The starting design is a nanobody that sits against the strands and neighbouring loops of its target, a transposase from the Bacteroidota/Chlorobiota group.

Target sequence: MFPSELMEYFEISKFELLCSLETRKEYWLIEFEEKNELPHGYSSLDYESKGFIGSKLIQDFPLRGKAVYLSINKRRWRHKQTGAIIKRDFTFIADGSKFTKELSDFLKDRG

Starting design: QVQLVESGGGLVQAGGSLRLSCAASRRLSSDSTVAWFRQAPGKEREFVAKIFWDVGLATYGDSVKGRFTISRDNAEYLVYLQMDSLKPEDTAVYYCAAVELLNGTSYSENYDYWGQGTQVTVSS

Predicted starting complex, target first:
Amino acid sequence: MFPSELMEYFEISKFELLCSLETRKEYWLIEFEEKNELPHGYSSLDYESKGFIGSKLIQDFPLRGKAVYLSINKRRWRHKQTGAIIKRDFTFIADGSKFTKELSDFLKDRG
Amino acid sequence: QVQLVESGGGLVQAGGSLRLSCAASRRLSSDSTVAWFRQAPGKEREFVAKIFWDVGLATYGDSVKGRFTISRDNAEYLVYLQMDSLKPEDTAVYYCAAVELLNGTSYSENYDYWGQGTQVTVSS
């Protein structure tokens, strides 16, 4: 688990016990949203928050015998005049082969 | 390219039910998210529900929790929105949207593919 970096940049926005229609089993869904703090070198005079992009769902260690799924939502900022989009890159988030490789390597060491 | 086609809209009395369907022109990747959004006249698009395709897990907007259910038919690559206990404020054009290779969020900007929409009208 990589909790320190996750909690440094993200806040829990949803923490719900849900029931799967397909399996009829209960599970925890925990959604994280990236804090509205612009990346270093960018100004709120020029950029504004414009929604989120989710990462692939991560299944974590069970909580009280129920599966736990993490949804990690990265924030996007848009330049107020040009429309250019910026975002942070996180090495611990599986969001394609580039992000998945570092996290995958971490998990492979355990097993 | 993916084309999404919604169906099942119509006129219904308050308290009634409707089921919307969304069909994709090809199979979406297993790591896709399919969502429903709605837009009433003069309002911005509002998130309704989404389903994470690979695990079949769903989330809902606060205004529809307990009344709407999103589900899928994995074999036919269809997504449904069952709408129960309908209210006049549910009147809107409902859009199916999808994104591949990453999870969708409750934000419309996240989605790459959009249907043309289907009208739902709830009369009092």

Numbering runs sequentially along each chain, without an antibody scheme. All structures and binding effects here are computed predictions, and none has been measured.

In CDR2, binder Phe52, Leu57 and Thr59 rest on target Leu57, Tyr27, Tyr69 and Leu29, while binder Lys50 forms a salt bridge with target Glu31. CDR3 lies along the target from Phe52 to Lys56. Framework residues Lys65, Thr69 and Arg72 meet target Glu16, Leu21 and Glu22, respectively. This design is the initial running best.

The first replacement is p.Gly56Lys, at a CDR2 glycine that grazes target Glu22. Predicted binding is impaired relative to the start. No reliable pose emerges. Lysine could in principle pair with the glutamate, but the loop may need glycine's small size or backbone freedom.

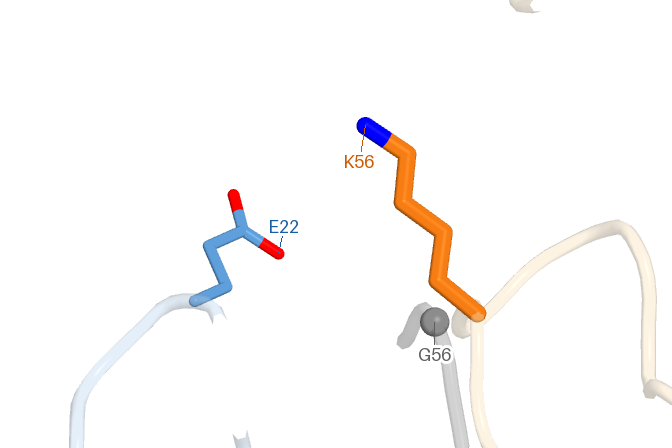
The site of p.Gly56Lys near target Glu22, with old side chains in gray, new ones in orange and target residues in blue. Here and below, any dashes link polar atoms that lie close in one sampled model; a bond that most other predictions lack is treated as absent in the text.

Next, p.Asn103Pro and p.Thr105Ser change CDR3. Asn103 hydrogen-bonds to the backbone of target Ser55 and leans on Ser55 and Lys56, while Thr105 touches target Ile53. The pair is predicted to weaken binding greatly, and the model cannot place the binder with confidence. Proline cannot donate a hydrogen bond and serine offers less packing surface, so either could contribute.

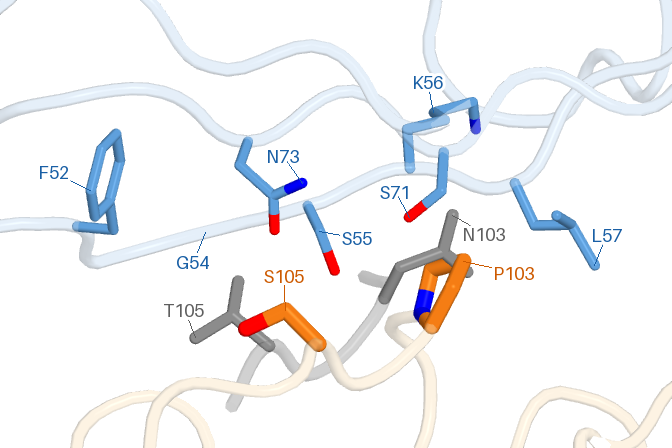
p.Asn103Pro and p.Thr105Ser beside target Ser55, Lys56 and Asn73.

With p.Thr105Ile and p.Glu109Leu, the changes fall on the threonine against target Ile53 and a CDR3 glutamate that only brushes target Lys50, Gly51 and Arg76. The computed call is that binding is down. The pose is uncertain. Two hydrophobic side chains may suit this partly charged surface poorly, though their effects cannot be separated.

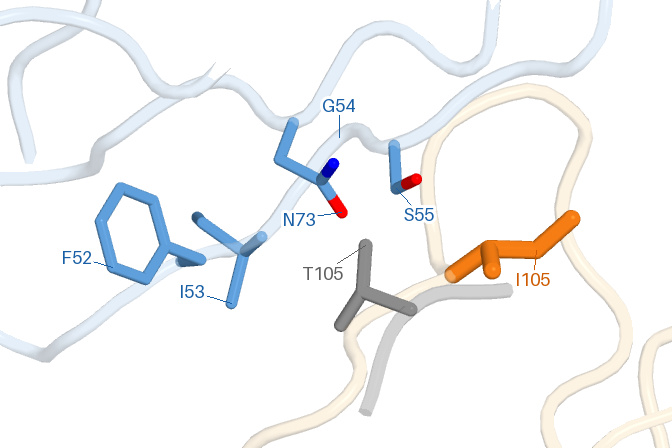
p.Thr105Ile with the target stretch from Phe52 to Ser55.

The following design combines p.Phe52Leu and p.Asp54Gln in CDR2. Binder Phe52 rests on target Leu57, and Asp54 has no lasting partner. For predicted binding, the combination is strongly detrimental. No dependable pose is found. Losing the aromatic face may loosen the hydrophobic contact, or losing the aspartate may unsettle the loop.

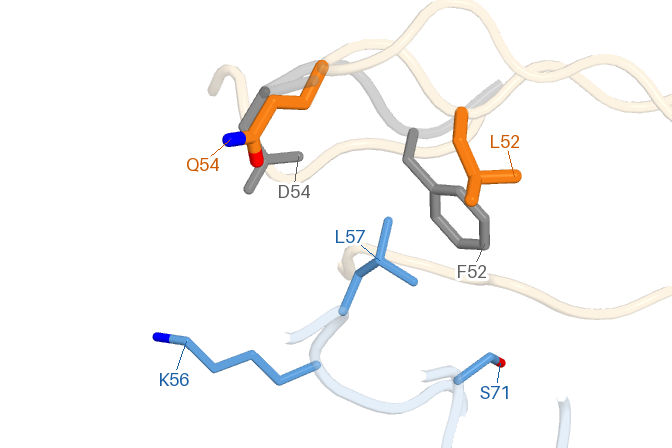
p.Phe52Leu and p.Asp54Gln near target Lys56, Leu57 and Ser71.

The replacement p.Asn103Ser revisits the asparagine lying against target Ser55 and Lys56. The prediction classes it as roughly affinity-neutral, and it is not kept. Serine still hydrogen-bonds to the backbone of target Ser55 and adds a bond between the two main chains, which may offset the packing it gives up.

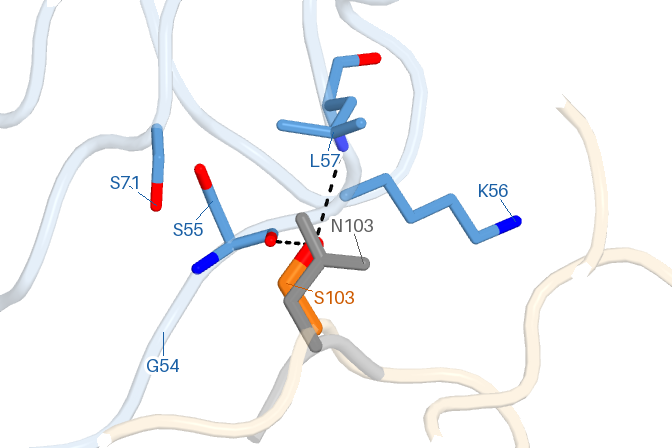
p.Asn103Ser beside target Ser55, Lys56 and Ser71.

Then come p.Leu57His, at the binder leucine resting on target Tyr27 and Tyr69, and p.Asn103Phe, at the asparagine bonded to target Ser55. Where both are made, predicted affinity falls sharply. The model settles on no clear pose. Histidine brings polarity to a hydrophobic contact, and phenylalanine puts bulk where a polar side chain meets backbone. Either could be costly.

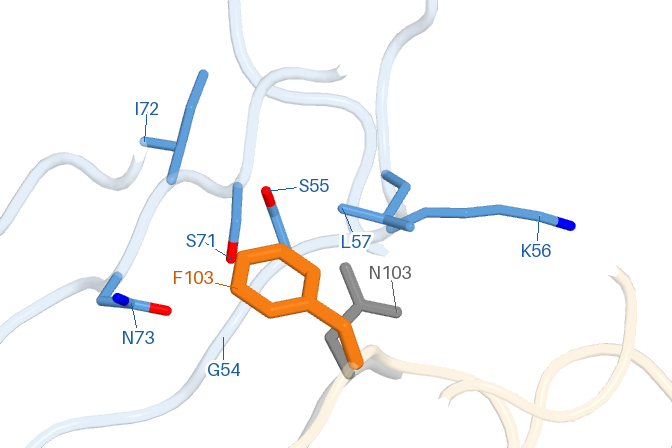
p.Asn103Phe laid onto the earlier design's pose, near target Ser55, Lys56 and Ser71.

Another design joins p.Val55Arg in CDR2 with p.Leu102Val in CDR3. Val55 only skims target Leu57 and Tyr69, while Leu102 sits on target Ile53. Modelled binding is improved, and this becomes the running best. Arg55 lies against target Tyr69, Val102 has no steady partner, and the pose shifts. Binder Asp31 now reaches target Lys56, and binder Lys50 and Phe52 meet target Ser55, as Asn103 loses its hold. Arginine's long, flat-ended side chain suits a tyrosine ring, but either replacement could drive the gain.

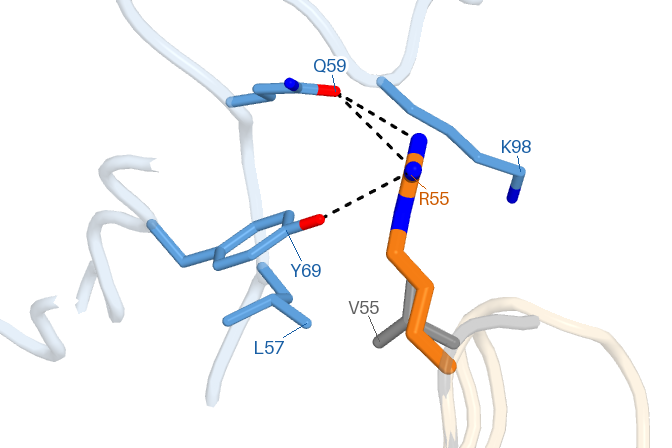
p.Val55Arg among target Leu57, Gln59, Tyr69 and Lys98.

On this background, p.Asn103Ser is paired with p.Asn110Asp. Asn103 now lacks a stable contact, and Asn110, also in CDR3, just reaches target Phe52. The pair is predicted to strengthen binding, and both are carried forward. Ser103 hydrogen-bonds to the target's Ser55 backbone and to Ser71. Asp110 nestles against target Gly51 and Phe52, bonds to the Phe52 backbone and forms a salt bridge with target Arg76.

The pose shifts again. Binder Val102, Thr105 and Tyr107 engage target Gly54, Asn73 and Glu33, respectively, while binder Lys50 and Phe52 release target Ser55. Short polar side chains seem to fit this exposed backbone well. Serine alone made little difference earlier, but the background has changed, so the credit cannot be divided.

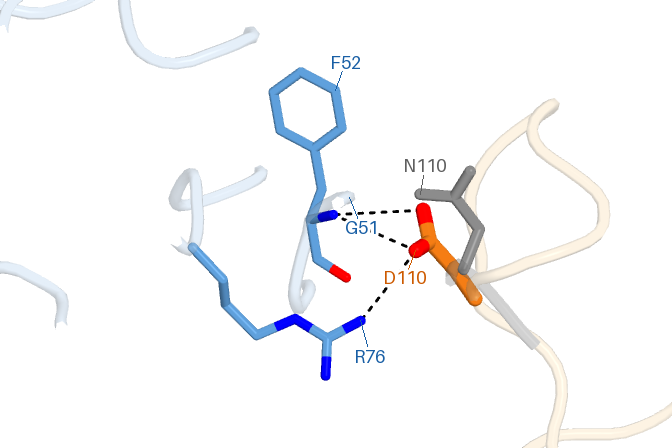
p.Asn110Asp with target Gly51, Phe52 and Arg76.

Next, p.Leu57Phe alters the binder leucine on target Tyr27 and Tyr69, and p.Ser103Ala alters the serine bonded to target Ser55 and Ser71. The computed verdict is that binding is down against the running best. Phe57 keeps both tyrosines and adds target Leu57, but binder Ala58 loses its backbone bond to target Tyr27, and binder Thr59 and Thr69 leave target Leu29 and Leu21. Ala103 retains only the main-chain bond to Ser55. Both a displaced CDR2 and the missing hydroxyl may matter.

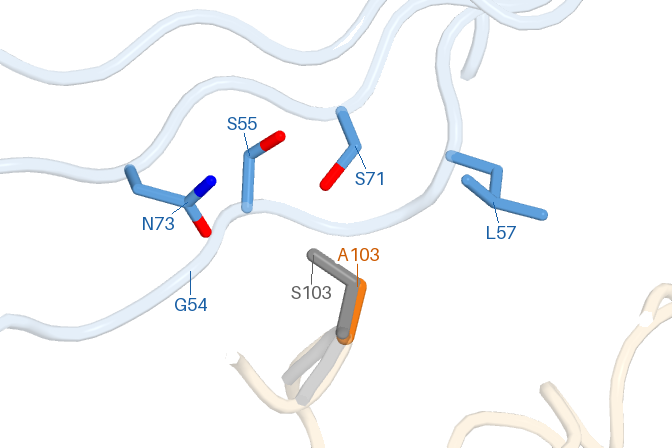
p.Ser103Ala near target Ser55 and Ser71.

The replacement p.Glu109Gln concerns a glutamate that now pairs with target Lys50, hydrogen-bonds to the backbone of target Gly51 and rests against it. As far as predicted binding goes, the change is about neutral, and the running best stands. Glutamine keeps only the packing on Gly51. This suggests that the salt bridge and hydrogen bond add little net benefit, perhaps because water competes for them.

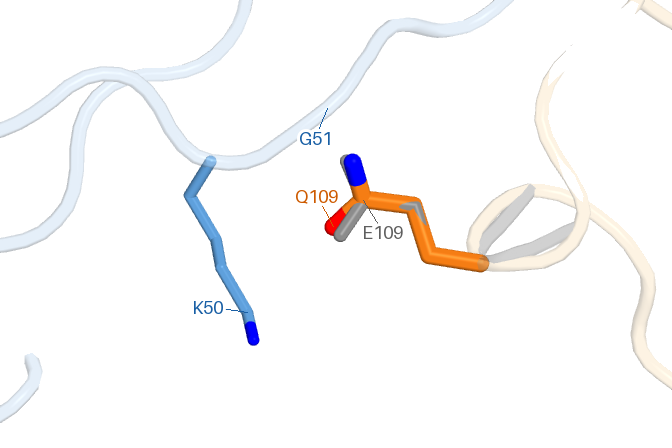
p.Glu109Gln beside target Lys50 and Gly51.

The pair p.Val102Pro and p.Asp110Trp follows. Val102 lies on target Ile53 and Gly54, and Asp110 engages target Gly51, Phe52 and Arg76. The model classes this design as strongly affinity-reducing. It yields no trustworthy pose. Tryptophan is much larger than aspartate and cannot make its salt bridge, while proline may distort CDR3.

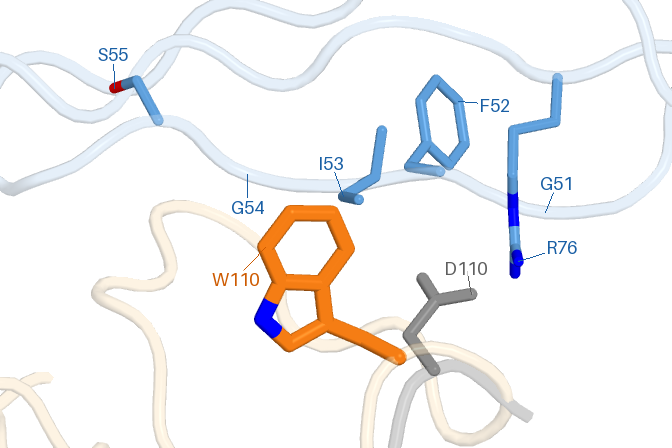
p.Asp110Trp laid onto the earlier design's pose, near target Gly51, Phe52 and Arg76.

With p.Ser106Asp, the change falls on a CDR3 serine that has no regular contact with the target. Predicted affinity climbs, and the design becomes the running best. Asp106 forms a salt bridge with target Lys14, which also gains a hydrogen bond from binder Thr59. Lys14 now lies near binder Lys50 instead of binder Lys65, and Asp106 is close to target Glu31. Giving the target lysine an acidic partner apparently outweighs these like-charge approaches.

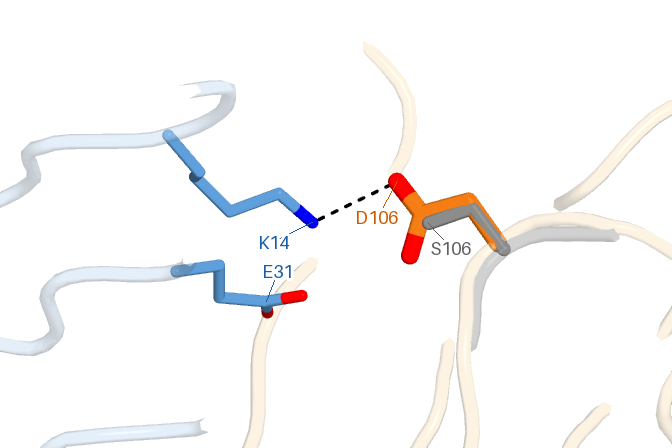
p.Ser106Asp with target Lys14 and Glu31.

Next are p.Ser103Leu, at the serine bonded to target Ser55 and Ser71, and p.Glu109Thr, at the glutamate against target Lys50 and Gly51. Modelled binding is severely impaired. Leu103 touches the target from Gly54 to Leu57 and at Ser71 but loses the hydrogen bonds, and Thr109 holds no contact. Binder Asp31 and Val102 leave target Lys56 and Gly54, and binder Asp62 approaches the like-charged target Glu16. Leucine may wedge the surfaces apart, although the threonine could also contribute.

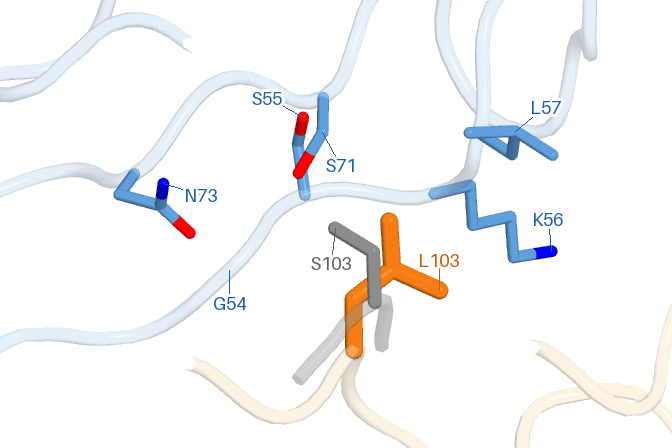
p.Ser103Leu among target Gly54, Ser55, Lys56, Leu57 and Ser71.

Back in CDR2, p.Phe52Gly changes the binder ring lying on target Leu29 and Leu57, and p.Gly56Asp changes the glycine skirting target Glu22. Together they are predicted to weaken binding markedly. No convincing pose remains. Removing the ring probably leaves a hydrophobic gap. Aspartate might be repelled by Glu22, but the earlier lysine also fared poorly, so a need for glycine would better explain both results.

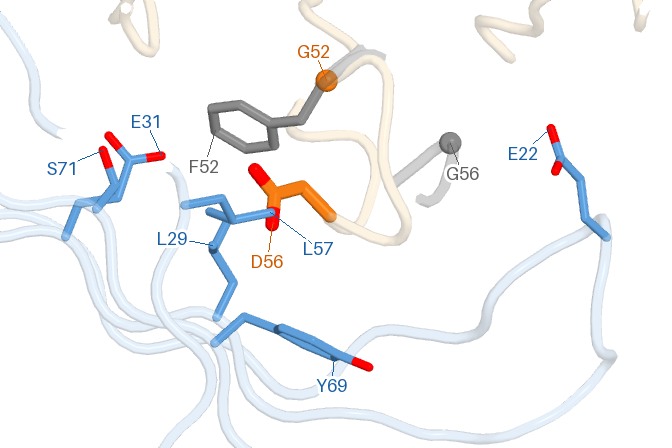
p.Phe52Gly and p.Gly56Asp laid onto the earlier design's pose, near target Glu22, Leu29 and Leu57.

Now p.Leu57Phe is tested alone, where the binder leucine contacts target Tyr27, Leu57 and Tyr69. The computed call is that binding is down. Phenylalanine stays on the tyrosines but loses target Leu57, and binder Thr59 loses a hydrogen bond to target Glu16. As in the earlier Phe57 design, the backbone bond from binder Ala58 to target Tyr27 disappears, suggesting that the larger ring holds the main chains apart.

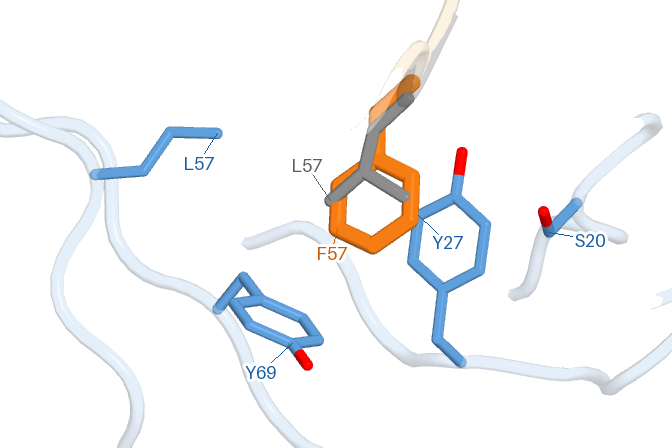
p.Leu57Phe with target Tyr27, Leu57 and Tyr69.

In CDR3, p.Thr105Gly accompanies p.Tyr107Arg. Thr105 rests on target Asn73, while Tyr107 hydrogen-bonds to target Glu33 and lies against it and target Phe52. For predicted binding, the pair is detrimental. Arg107 forms a salt bridge with Glu33 and stays on Phe52, but Gly105 merely grazes target Glu31, and binder Glu109 lets go of target Lys50 and Gly51. The new charge pair may not compensate for a looser loop.

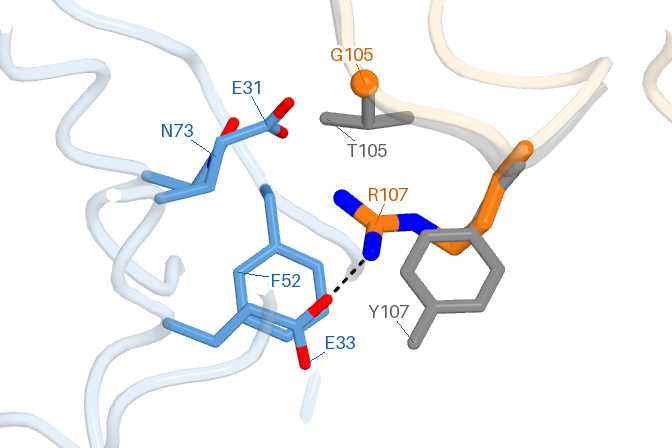
p.Tyr107Arg and p.Thr105Gly near target Glu31, Glu33, Phe52 and Asn73.

The replacements p.Arg55Lys and p.Ala58Arg fall in CDR2. Arg55 rests on target Tyr69 and hydrogen-bonds to target Gln59, and Ala58 makes the backbone bond to target Tyr27. The prediction classes the pair as strongly affinity-reducing. Lys55 keeps Tyr69 but not Gln59, and Arg58 has no stable contact. Binder Asp31 and Thr59 also lose target Lys56 and Glu16. Lysine lacks arginine's broad bonding group, and bulk at position 58 may disturb the backbone pairing, but neither effect is isolated.

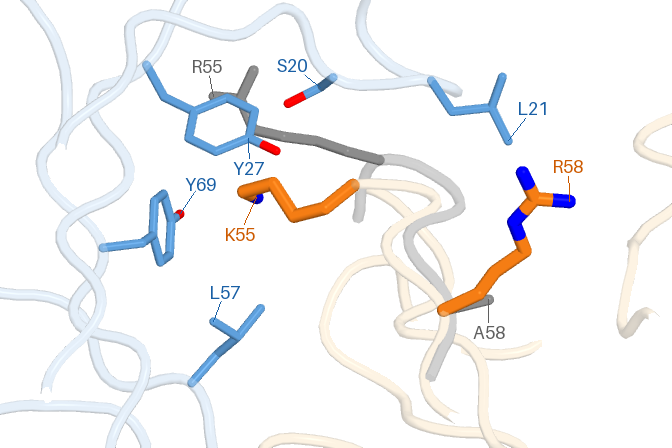
p.Arg55Lys and p.Ala58Arg, with the old binder laid onto the new pose, near target Leu21, Tyr27 and Tyr69.

The best design overall carries p.Val55Arg, p.Leu102Val, p.Asn103Ser, p.Ser106Asp and p.Asn110Asp. Its predicted binding is far better than that of the start, and its interface is modelled with confidence.

Final design: QVQLVESGGGLVQAGGSLRLSCAASRRLSSDSTVAWFRQAPGKEREFVAKIFWDRGLATYGDSVKGRFTISRDNAEYLVYLQMDSLKPEDTAVYYCAAVELVSGTDYSEDYDYWGQGTQVTVSS

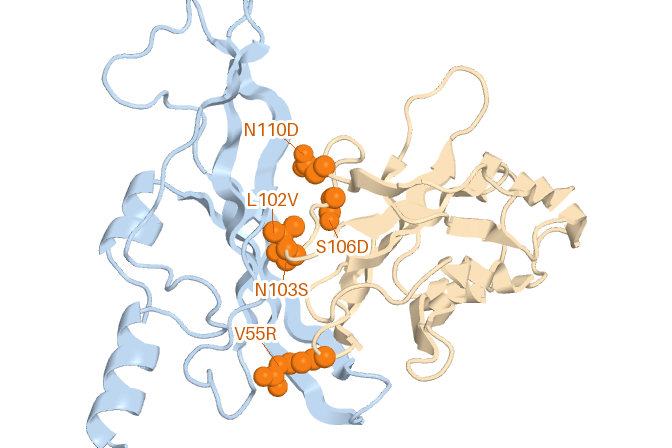
The whole final complex, with the target in pale blue, the binder in pale orange and side chains that differ from the start as orange spheres.

For this target, the predictions favor a CDR2 that fits closely over the hydrophobic patch of Tyr27, Leu29, Leu57 and Tyr69. On the binder, that means phenylalanine at 52, leucine at 57, glycine at 56 and arginine at 55 reaching target Tyr69 and Gln59, with Ala58 close enough to bond to target Tyr27. In CDR3 they favor short polar residues against the target's backbone, with Ser103 at target Ser55 and Asp110 at target Phe52, alongside Thr105 and Tyr107. Binder position 109 accepts glutamate or glutamine.

The favored design also gives the target's charges partners. Asp106 is the best-supported case, pairing with target Lys14, while binder Asp31 and Asp54 meet target Lys56 and Lys98, and binder Lys50, Lys65 and Arg72 meet target Glu31, Glu16 and Glu22. The predictions argue against lysine at binder position 56 and phenylalanine at 57. Less certainly, since these changes came in pairs, they argue against shrinking binder Phe52, placing proline at 102 or 103, and adding bulk at 58, 103 or 110.